The target was a DUF1845 domain-containing protein from Legionella.

Target sequence: MKAEITLNLRTREVYKLFERKINNDTLFIKAILHKFNKIRSSACRHTNTSKSLLDSMEHQFVQGIKVFTHETTRYEQLLYKKSEFNQKKIDFTAQFHPSILITNHLGILLVNFIDCYDKLVATIKLLHLAGCFSSDSDYYFHIKNIQKTANKVLSNVLVEPLRKS

Starting minibinder: SEDEEYLREQRIAIEFLLKEGDDGADEGVANLARKTDHEKIVKIVLDFARKEGNKDVARVAEESLARVRAAQ

Predicted starting complex, target first:
Amino acid sequence: MKAEITLNLRTREVYKLFERKINNDTLFIKAILHKFNKIRSSACRHTNTSKSLLDSMEHQFVQGIKVFTHETTRYEQLLYKKSEFNQKKIDFTAQFHPSILITNHLGILLVNFIDCYDKLVATIKLLHLAGCFSSDSDYYFHIKNIQKTANKVLSNVLVEPLRKS
Amino acid sequence: SEDEEYLREQRIAIEFLLKEGDDGADEGVANLARKTDHEKIVKIVLDFARKEGNKDVARVAEESLARVRAAQ
């Protein structure tokens, strides 16, 4: 069973995940989705090891979502204190609409992860617009840290060993 | 064979991530090196980390190679 999900992204930084290619013909996002299919197929043949792999991947996505959501809430409270932003209700338009085909629950977690990641990046950009960072370098440091967190989870998935030895 | 295809796929992913130079991608590769018992995969990580001048990932791979060989 396949479902098509269209995301509504505010930021180019996050949309770039859908433009990345592992090689000339393979999109990074498709490589991640292919990995999910391989892990699911392996789980059908090997109960204990394959369940541990699924649990590990679910945990990483869930933890990433929690981090992004917690940080978004914290930064939104800082934005709320800026009266001009509170009064004018400034926000970014969701201008990027990539689509992916989902065949399992890990795909749903990936969509949620990307949505939370995008919302956090958008919130940081609003803080920068509001003058909350002491410099452009300070702003870029915050963006880089968020990107590092997201790329760590996605890289762990991409290189997940299906065989121990 | 399936072993050769698996190693080729892992090589492509490892090379891609280490060429990106991103701290998050580097941590993903380092995590692979720490947890795998597959000597050839650890060697692939070490070779590309040295080629890219990535001292941190290379050190992790060197430690992992020693661990894997000691377990044999």

Nothing here was measured in a lab: the structures were computed, and each effect was judged by how a prediction rated the interface.

## Mutant 1: D3→E and G21→K

We began with D3→E in the binder's first helix and G21→K in the loop after it, and the modelled interface improved. The contacts hardly explained why. D3 had formed a salt bridge with the target's R163, which E3 only grazed, and position 21 had no lasting partner before or after. Binder E2 did gain a salt bridge to target R45, but neither change could be credited alone. Both were carried into the parent, the design on which the next mutant was built.

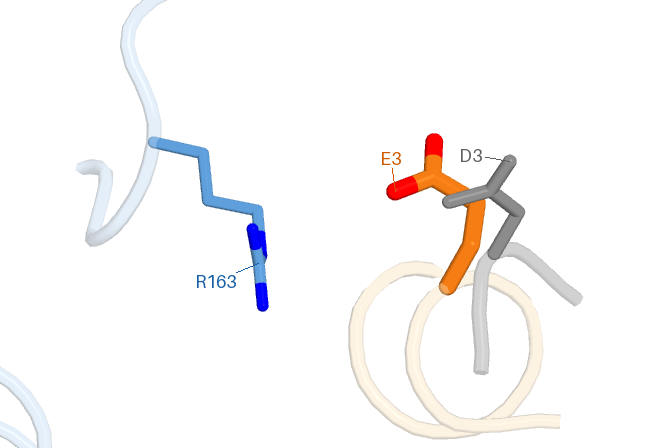
D3→E beside target R163, with the old side chain in gray, the new one in orange and the target in blue. Each close-up shows one of several predicted models, with close polar atoms joined by dashes; the description keeps to bonds found in a majority of the models.

## Mutant 2: K35→L

K35→L, in the binder's second helix, was predicted to destabilize the complex. The lysine had done double duty, lying against target P161 and pairing its charge with target E160. Leucine managed only the packing, and the distant bridge from binder E2 to target R45 also disappeared. The positive charge probably mattered here, and the parent kept its lysine.

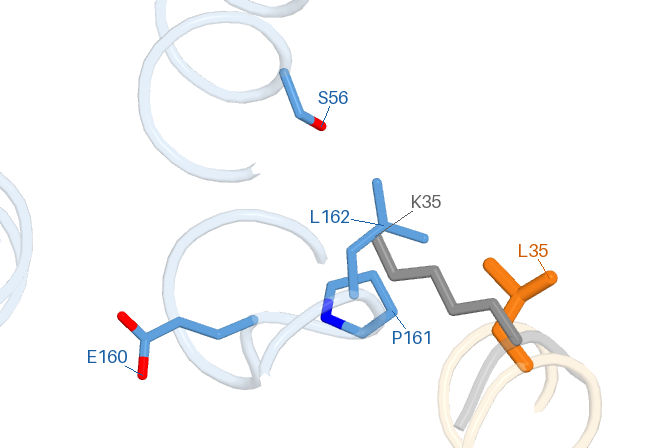
The binder's K35→L with target S56, E160, P161 and L162.

## Mutant 3: A13→I and N31→Q

With A13→I in the first helix and N31→Q in the second, the modelled interface deteriorated. Isoleucine reached target V159 as well as L158, but binder I12 lost its packing against target I22, and binder L17 traded target L158 for V159. Glutamine, meanwhile, rested on target N156 without asparagine's hydrogen bond. Either crowding or that missing bond could have been responsible, and neither change was kept.

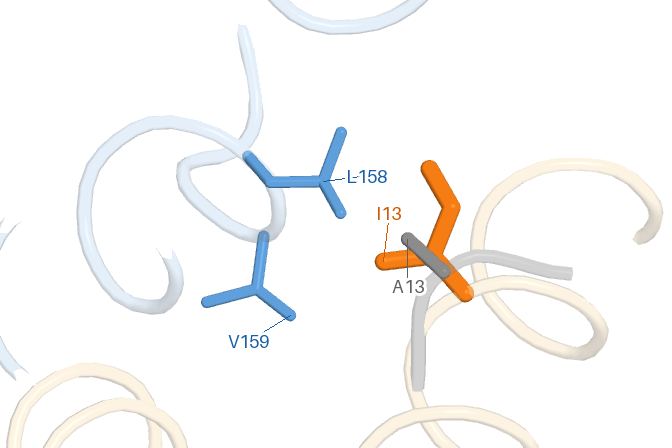
A13→I next to target L158 and V159.

## Mutant 4: D37→N

Next came D37→N, in the loop after the second helix, which was predicted to destabilize the complex severely. D37 had shared a backbone hydrogen bond with target K164, whereas N37 merely brushed S165. Binder Y6 also lost its hydrogen bond and packing with target L162. Why would a side chain matter to a backbone bond? Perhaps its negative charge helped position the loop beside the target's basic tail. The aspartate stayed.

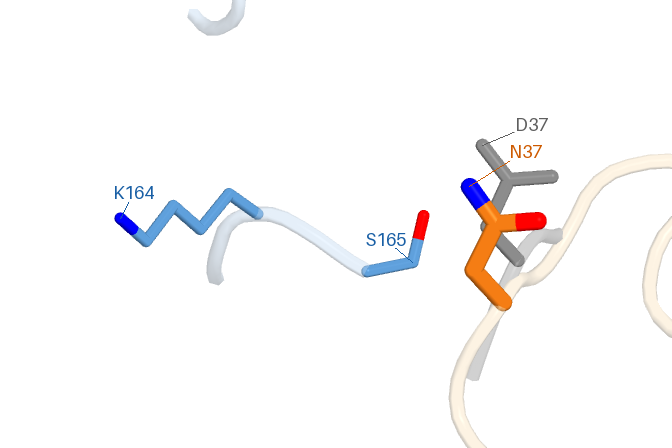
D37→N near target K164 and S165.

## Mutant 5: D23→E and G28→T

With D23→E and G28→T, both in the second helix, the modelled interface deteriorated sharply. Locally, things looked attractive. E23 added a salt bridge to the existing packing on target K148. Where glycine had skimmed target S155, N156 and V159, threonine packed against them and hydrogen-bonded to N156 and the K152 backbone. But binder Y6 lost its hold on target L162. Extra bulk at position 28 may have changed how the helices sat, though the pair was never separated. Both changes were dropped.

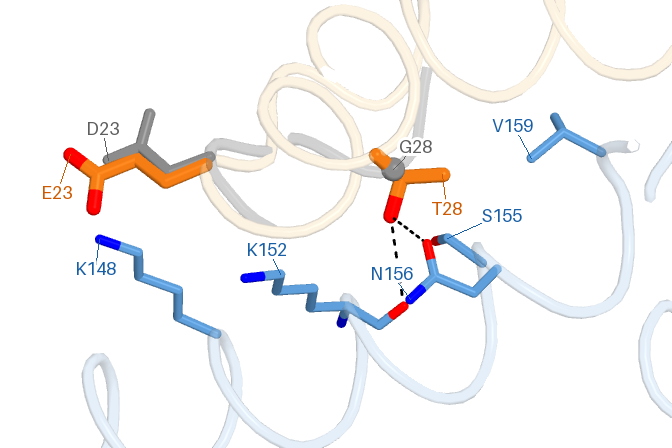
G28→T and D23→E with target K148, K152, S155, N156 and V159.

## Mutant 6: E9→R

Reversing a charge in the first helix, E9→R, was predicted to destabilize the complex greatly. Glutamate had formed a salt bridge with target K38 and a hydrogen bond with target H34. With arginine, the binder could not be placed reliably, so there were no new contacts to read. Repulsion from K38 was a plausible cause, and E9 remained.

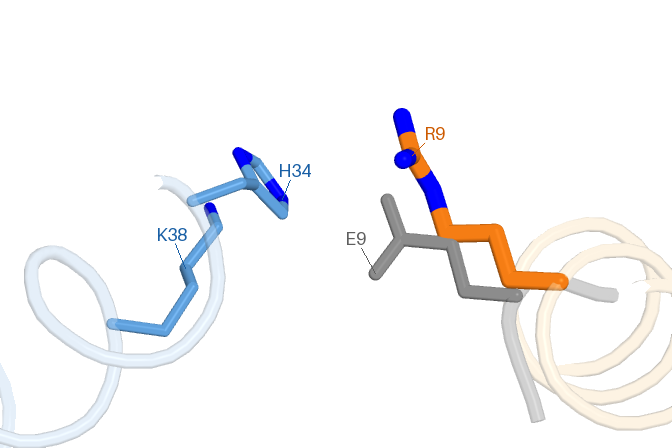
E9→R alongside target H34 and K38.

## Mutant 7: Q10→A and E20→N

Q10→A and E20→N, both in the first helix, made the modelled interface deteriorate. Glutamine had hydrogen-bonded to the target's K35 and to the backbone of its V159, which alanine's methyl group could not do. N20 gave up the salt bridge to target R20, and binder D22 took that partner over while leaving target N151. The cost could have come from either site, and the parent stood unchanged.

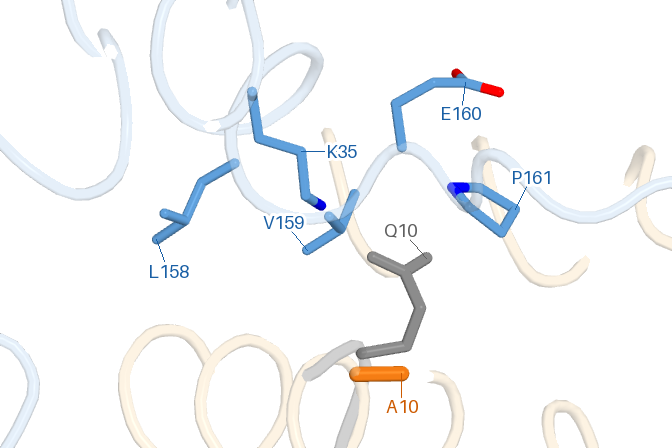
Q10→A with the target's K35, L158, V159, E160 and P161.

## Mutant 8: E20→M

E20→M, at the end of the first helix, was predicted to stabilize the complex. Notice that this also removed the salt bridge to target R20, with methionine only lightly touching R20 and N151. Binder Y6 stopped packing against target L162, but the backbone of binder G24 gained a hydrogen bond to target S155. A flexible, uncharged side chain may have let the neighbouring turn settle more comfortably. M20 joined the parent.

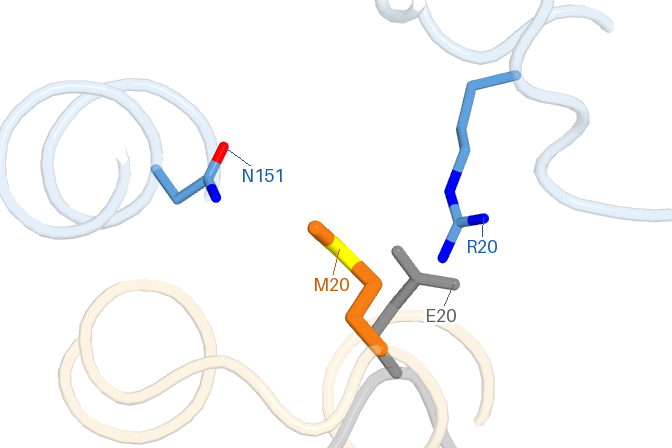
E20→M beside target R20 and N151.

## Mutant 9: G24→N and K35→R

When G24→N and K35→R went into the second helix, the modelled interface deteriorated badly. In the parent, the G24 backbone had bonded to target S155, and binder K35 had engaged target E160 and P161. The mutant gave no trustworthy arrangement. Since arginine preserved the charge, one might suspect a lack of room at position 24, but that was not tested alone. Neither change went forward.

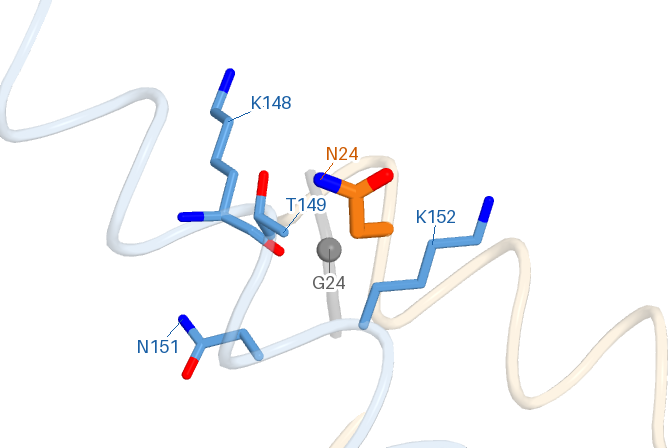
G24→N with target K148, T149, N151 and K152.

## Mutant 10: H38→N

H38→N, in the loop following the second helix, left the modelled interface essentially unchanged. Histidine had leaned on target S165, while asparagine found no regular partner, and binder Y6 recovered its packing against target L162. The histidine's contact was apparently worth little, or else was compensated for. The parent retained H38.

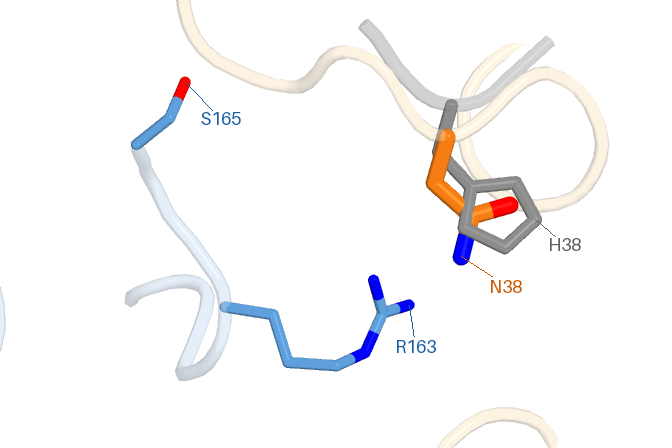
H38→N near target R163 and S165.

## Mutant 11: E9→D

Shortening an acid in the first helix, E9→D, made no appreciable difference to predicted stability. Aspartate kept the salt bridge to target K38, and binder Y6 again picked up packing on target L162. Set beside E9→R, this suggested that charge mattered more than reach at this position. The parent stayed as it was.

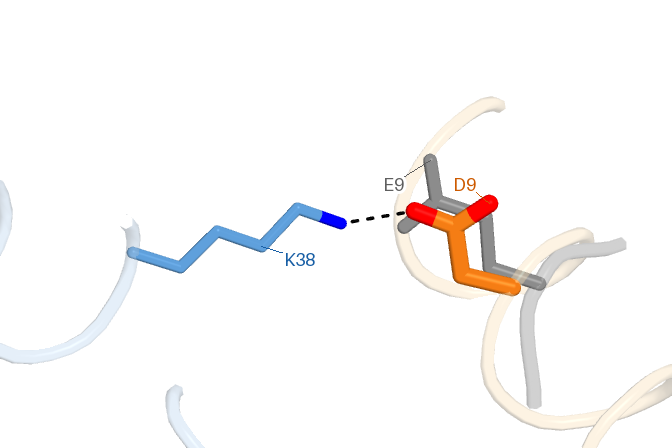
E9→D next to target K38.

## Mutant 12: H38→G

Back in the loop, H38→G was predicted to destabilize the complex substantially. The contact with target S165 vanished, the binder shifted on the target, and binder G24 lost its backbone bond to target S155. Remember that asparagine had given up S165 at no evident cost. The likelier explanation was therefore glycine's flexibility, which may have loosened the loop. The change was discarded.

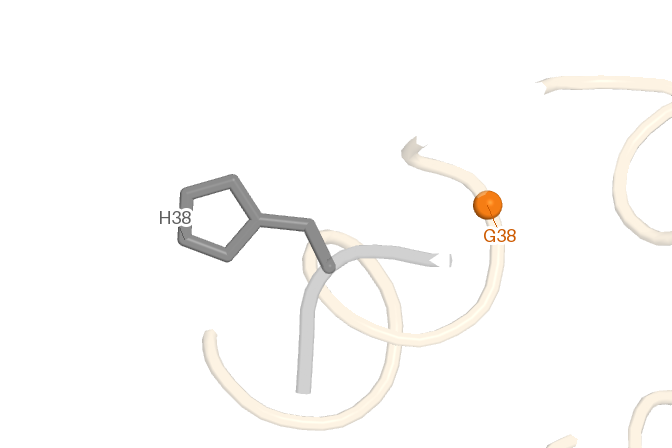
H38→G, with the old binder laid onto the new pose and no target residue close enough to draw.

## Mutant 13: I12→V and D22→L

Here I12→V in the first helix was paired with D22→L in the following loop, and the modelled interface deteriorated. Valine still packed against target I22, but leucine replaced aspartate's hydrogen bond and packing at target N151 with glancing contact to N151 and R20. Nearby, the binder's backbone gained a bond from D23 to N151 and lost the one from G24 to target S155. This polar patch may have suited leucine poorly, although valine could have contributed. Both changes were set aside.

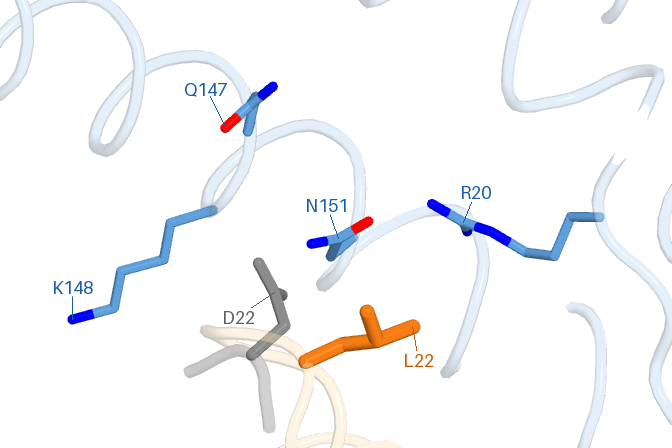
D22→L with target R20, Q147, K148 and N151.

## Mutant 14: Q10→S and E27→D

Together, Q10→S in the first helix and E27→D in the second were predicted to destabilize the complex markedly. Serine lost glutamine's hydrogen bond to the target's V159 backbone, presumably for lack of reach. D27 still lay against target K152, but binder K35 came away from target P161. The result echoed the mutant containing Q10→A, though neither isolated position 10. The parent kept Q10 and E27.

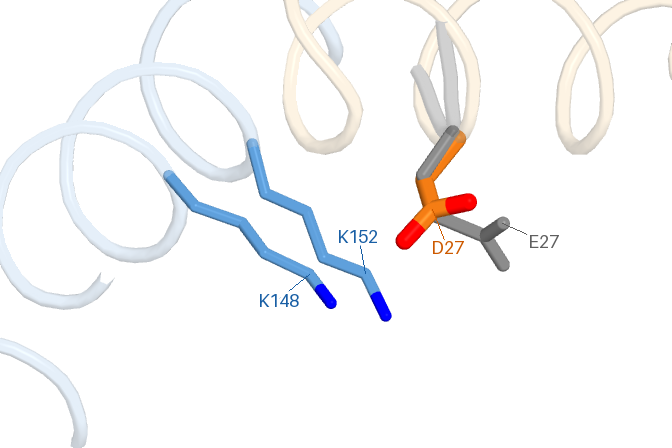
E27→D beside target K148 and K152.

## Mutant 15: F16→Y and G28→Q

F16→Y in the first helix and G28→Q in the second brought a steep deterioration in the modelled interface. Phenylalanine had nestled among target R20, K21, I22 and F28; tyrosine hydrogen-bonded to R20 and packed against I22, F28 and L158. Unlike glycine, glutamine pressed against target S155 and N156 and bonded to the K152 backbone. Around it, binder G24, E27 and N31 all lost their contacts with that same stretch. This again hinted at crowding at position 28, without clearing the tyrosine. Neither was retained.

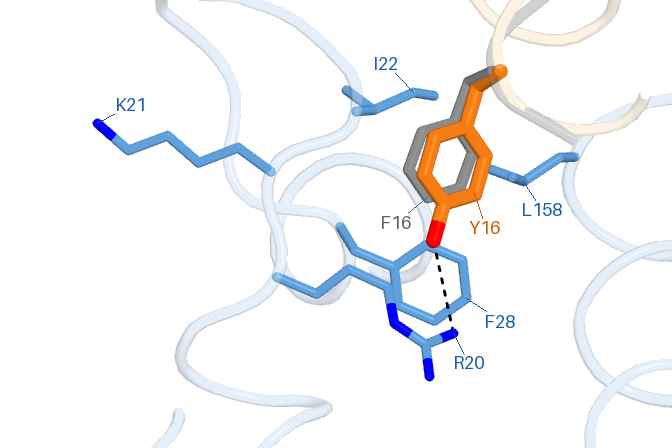
F16→Y among target R20, K21, I22, F28 and L158.

## Mutant 16: L17→Y

L17→Y, in the first helix, was predicted to destabilize the complex heavily. Leucine had sat against target S155 and L158, and with tyrosine no dependable placement of the binder emerged. A large ring with a polar tip probably did not fit a space suited to a smaller, nonpolar side chain. Leucine stayed.

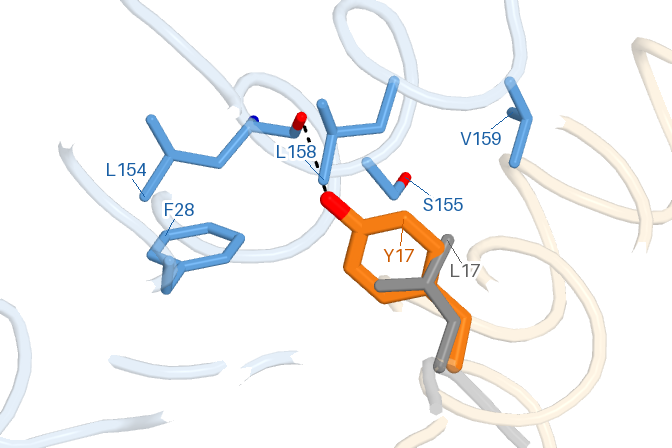
L17→Y with target F28, L154, S155, L158 and V159.

## Mutant 17: H38→Y

With H38→Y in the loop after the second helix, the modelled interface improved. Histidine had packed against target S165 alone, while tyrosine covered K164 too. Its broad ring may have offered a good surface for the lysine's hydrocarbon chain. Binder Y6 also regained packing on target L162, but that had happened with H38→N without benefit, so the ring seemed the better explanation. Y38 became part of the parent.

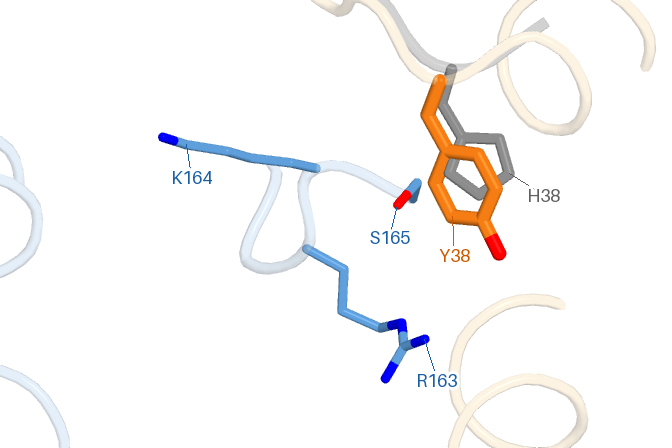
H38→Y beside target R163, K164 and S165.

## Mutant 18: L17→R and Y38→T

Combining L17→R in the first helix with Y38→T in the loop was predicted to destabilize the complex drastically. The parent's leucine had packed against target S155 and L158, and its tyrosine against K164 and S165, but the mutant's position was too uncertain to assign contacts. A long, charged residue at 17 was a reasonable suspect, given L17→Y, though losing the ring at 38 may have added to the cost. Both changes were rejected.

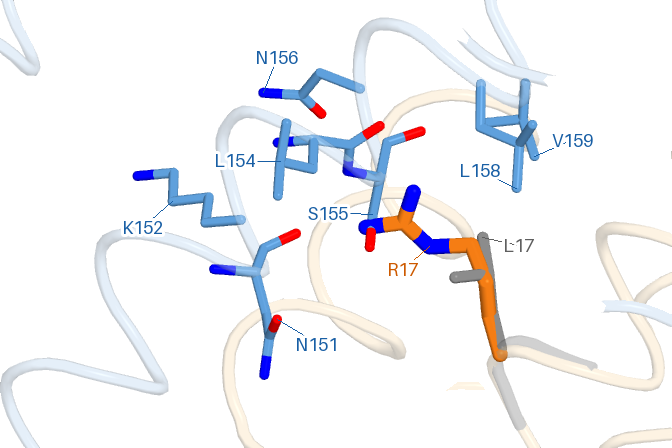
L17→R, laid onto the parent's pose, with target N151, K152, L154, S155, N156, L158 and V159.

## Mutant 19: E27→R

After E27→R in the second helix, the modelled interface deteriorated greatly. Arginine packed against target K152 as glutamate had, but now placed a positive charge close to both K148 and K152, making repulsion the likely cause. Farther away, binder Y6 lost its grip on target L162 and R163. New contacts from binder Q10 to target K35 and from binder F16 to target L158 did not make up for this, and E27 was kept.

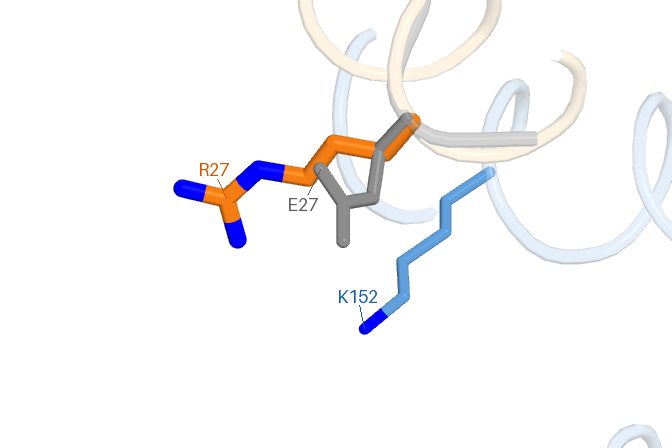
E27→R next to target K152.

## What the target wanted

The best design was mutant 17, carrying D3→E, E20→M, G21→K and H38→Y. Its interface was confidently modelled and much improved over the start.

Final sequence: SEEEEYLREQRIAIEFLLKMKDDGADEGVANLARKTDYEKIVKIVLDFARKEGNKDVARVAEESLARVRAAQ

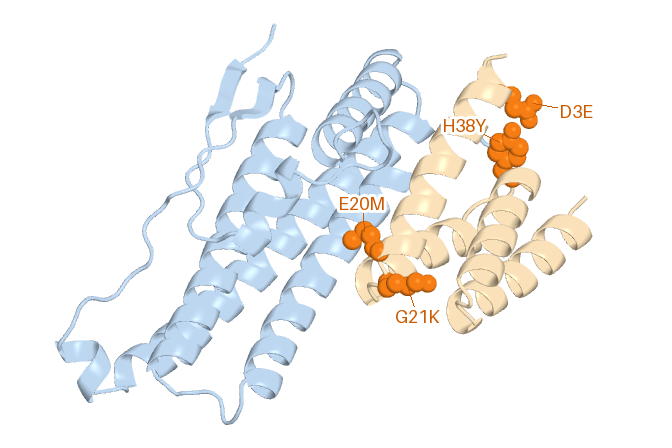
The whole final complex, with the target in pale blue, the binder in pale orange and the side chains that differ from the start as orange spheres.

So what did the predictions favor? At the centre was a nonpolar face on the binder's first helix: I12 against target I22, F16 against I22 and F28, and A13 and L17 against L158. Leucine was strongly preferred to tyrosine at 17. Small residues seemed best at 13, 24 and 28, although larger ones were only tried alongside other changes.

Around that core, the predictions favored complementary charges: either acid at binder position 9 for target K38, glutamate at 27 near target K148 and K152, and lysine at 35 for target E160. Position 20 was an exception, where methionine did better than a salt-bridging glutamate. The favored design also kept hydrogen bonds from binder Y6 and Q10 to the target's backbone at L162 and V159, and from binder D22 and N31 to target N151 and N156, though their individual worth was not isolated. Beside the target's tail, the preferred loop had aspartate at 37 and tyrosine at 38.

The things to avoid, on these predictions, were arginine facing the target's lysines at binder positions 9 and 27, a bulky polar residue at 17, loss of charge at 35 or 37, and glycine at 38. Extra contacts at one position were no guarantee of a better modelled interface when they came with losses elsewhere.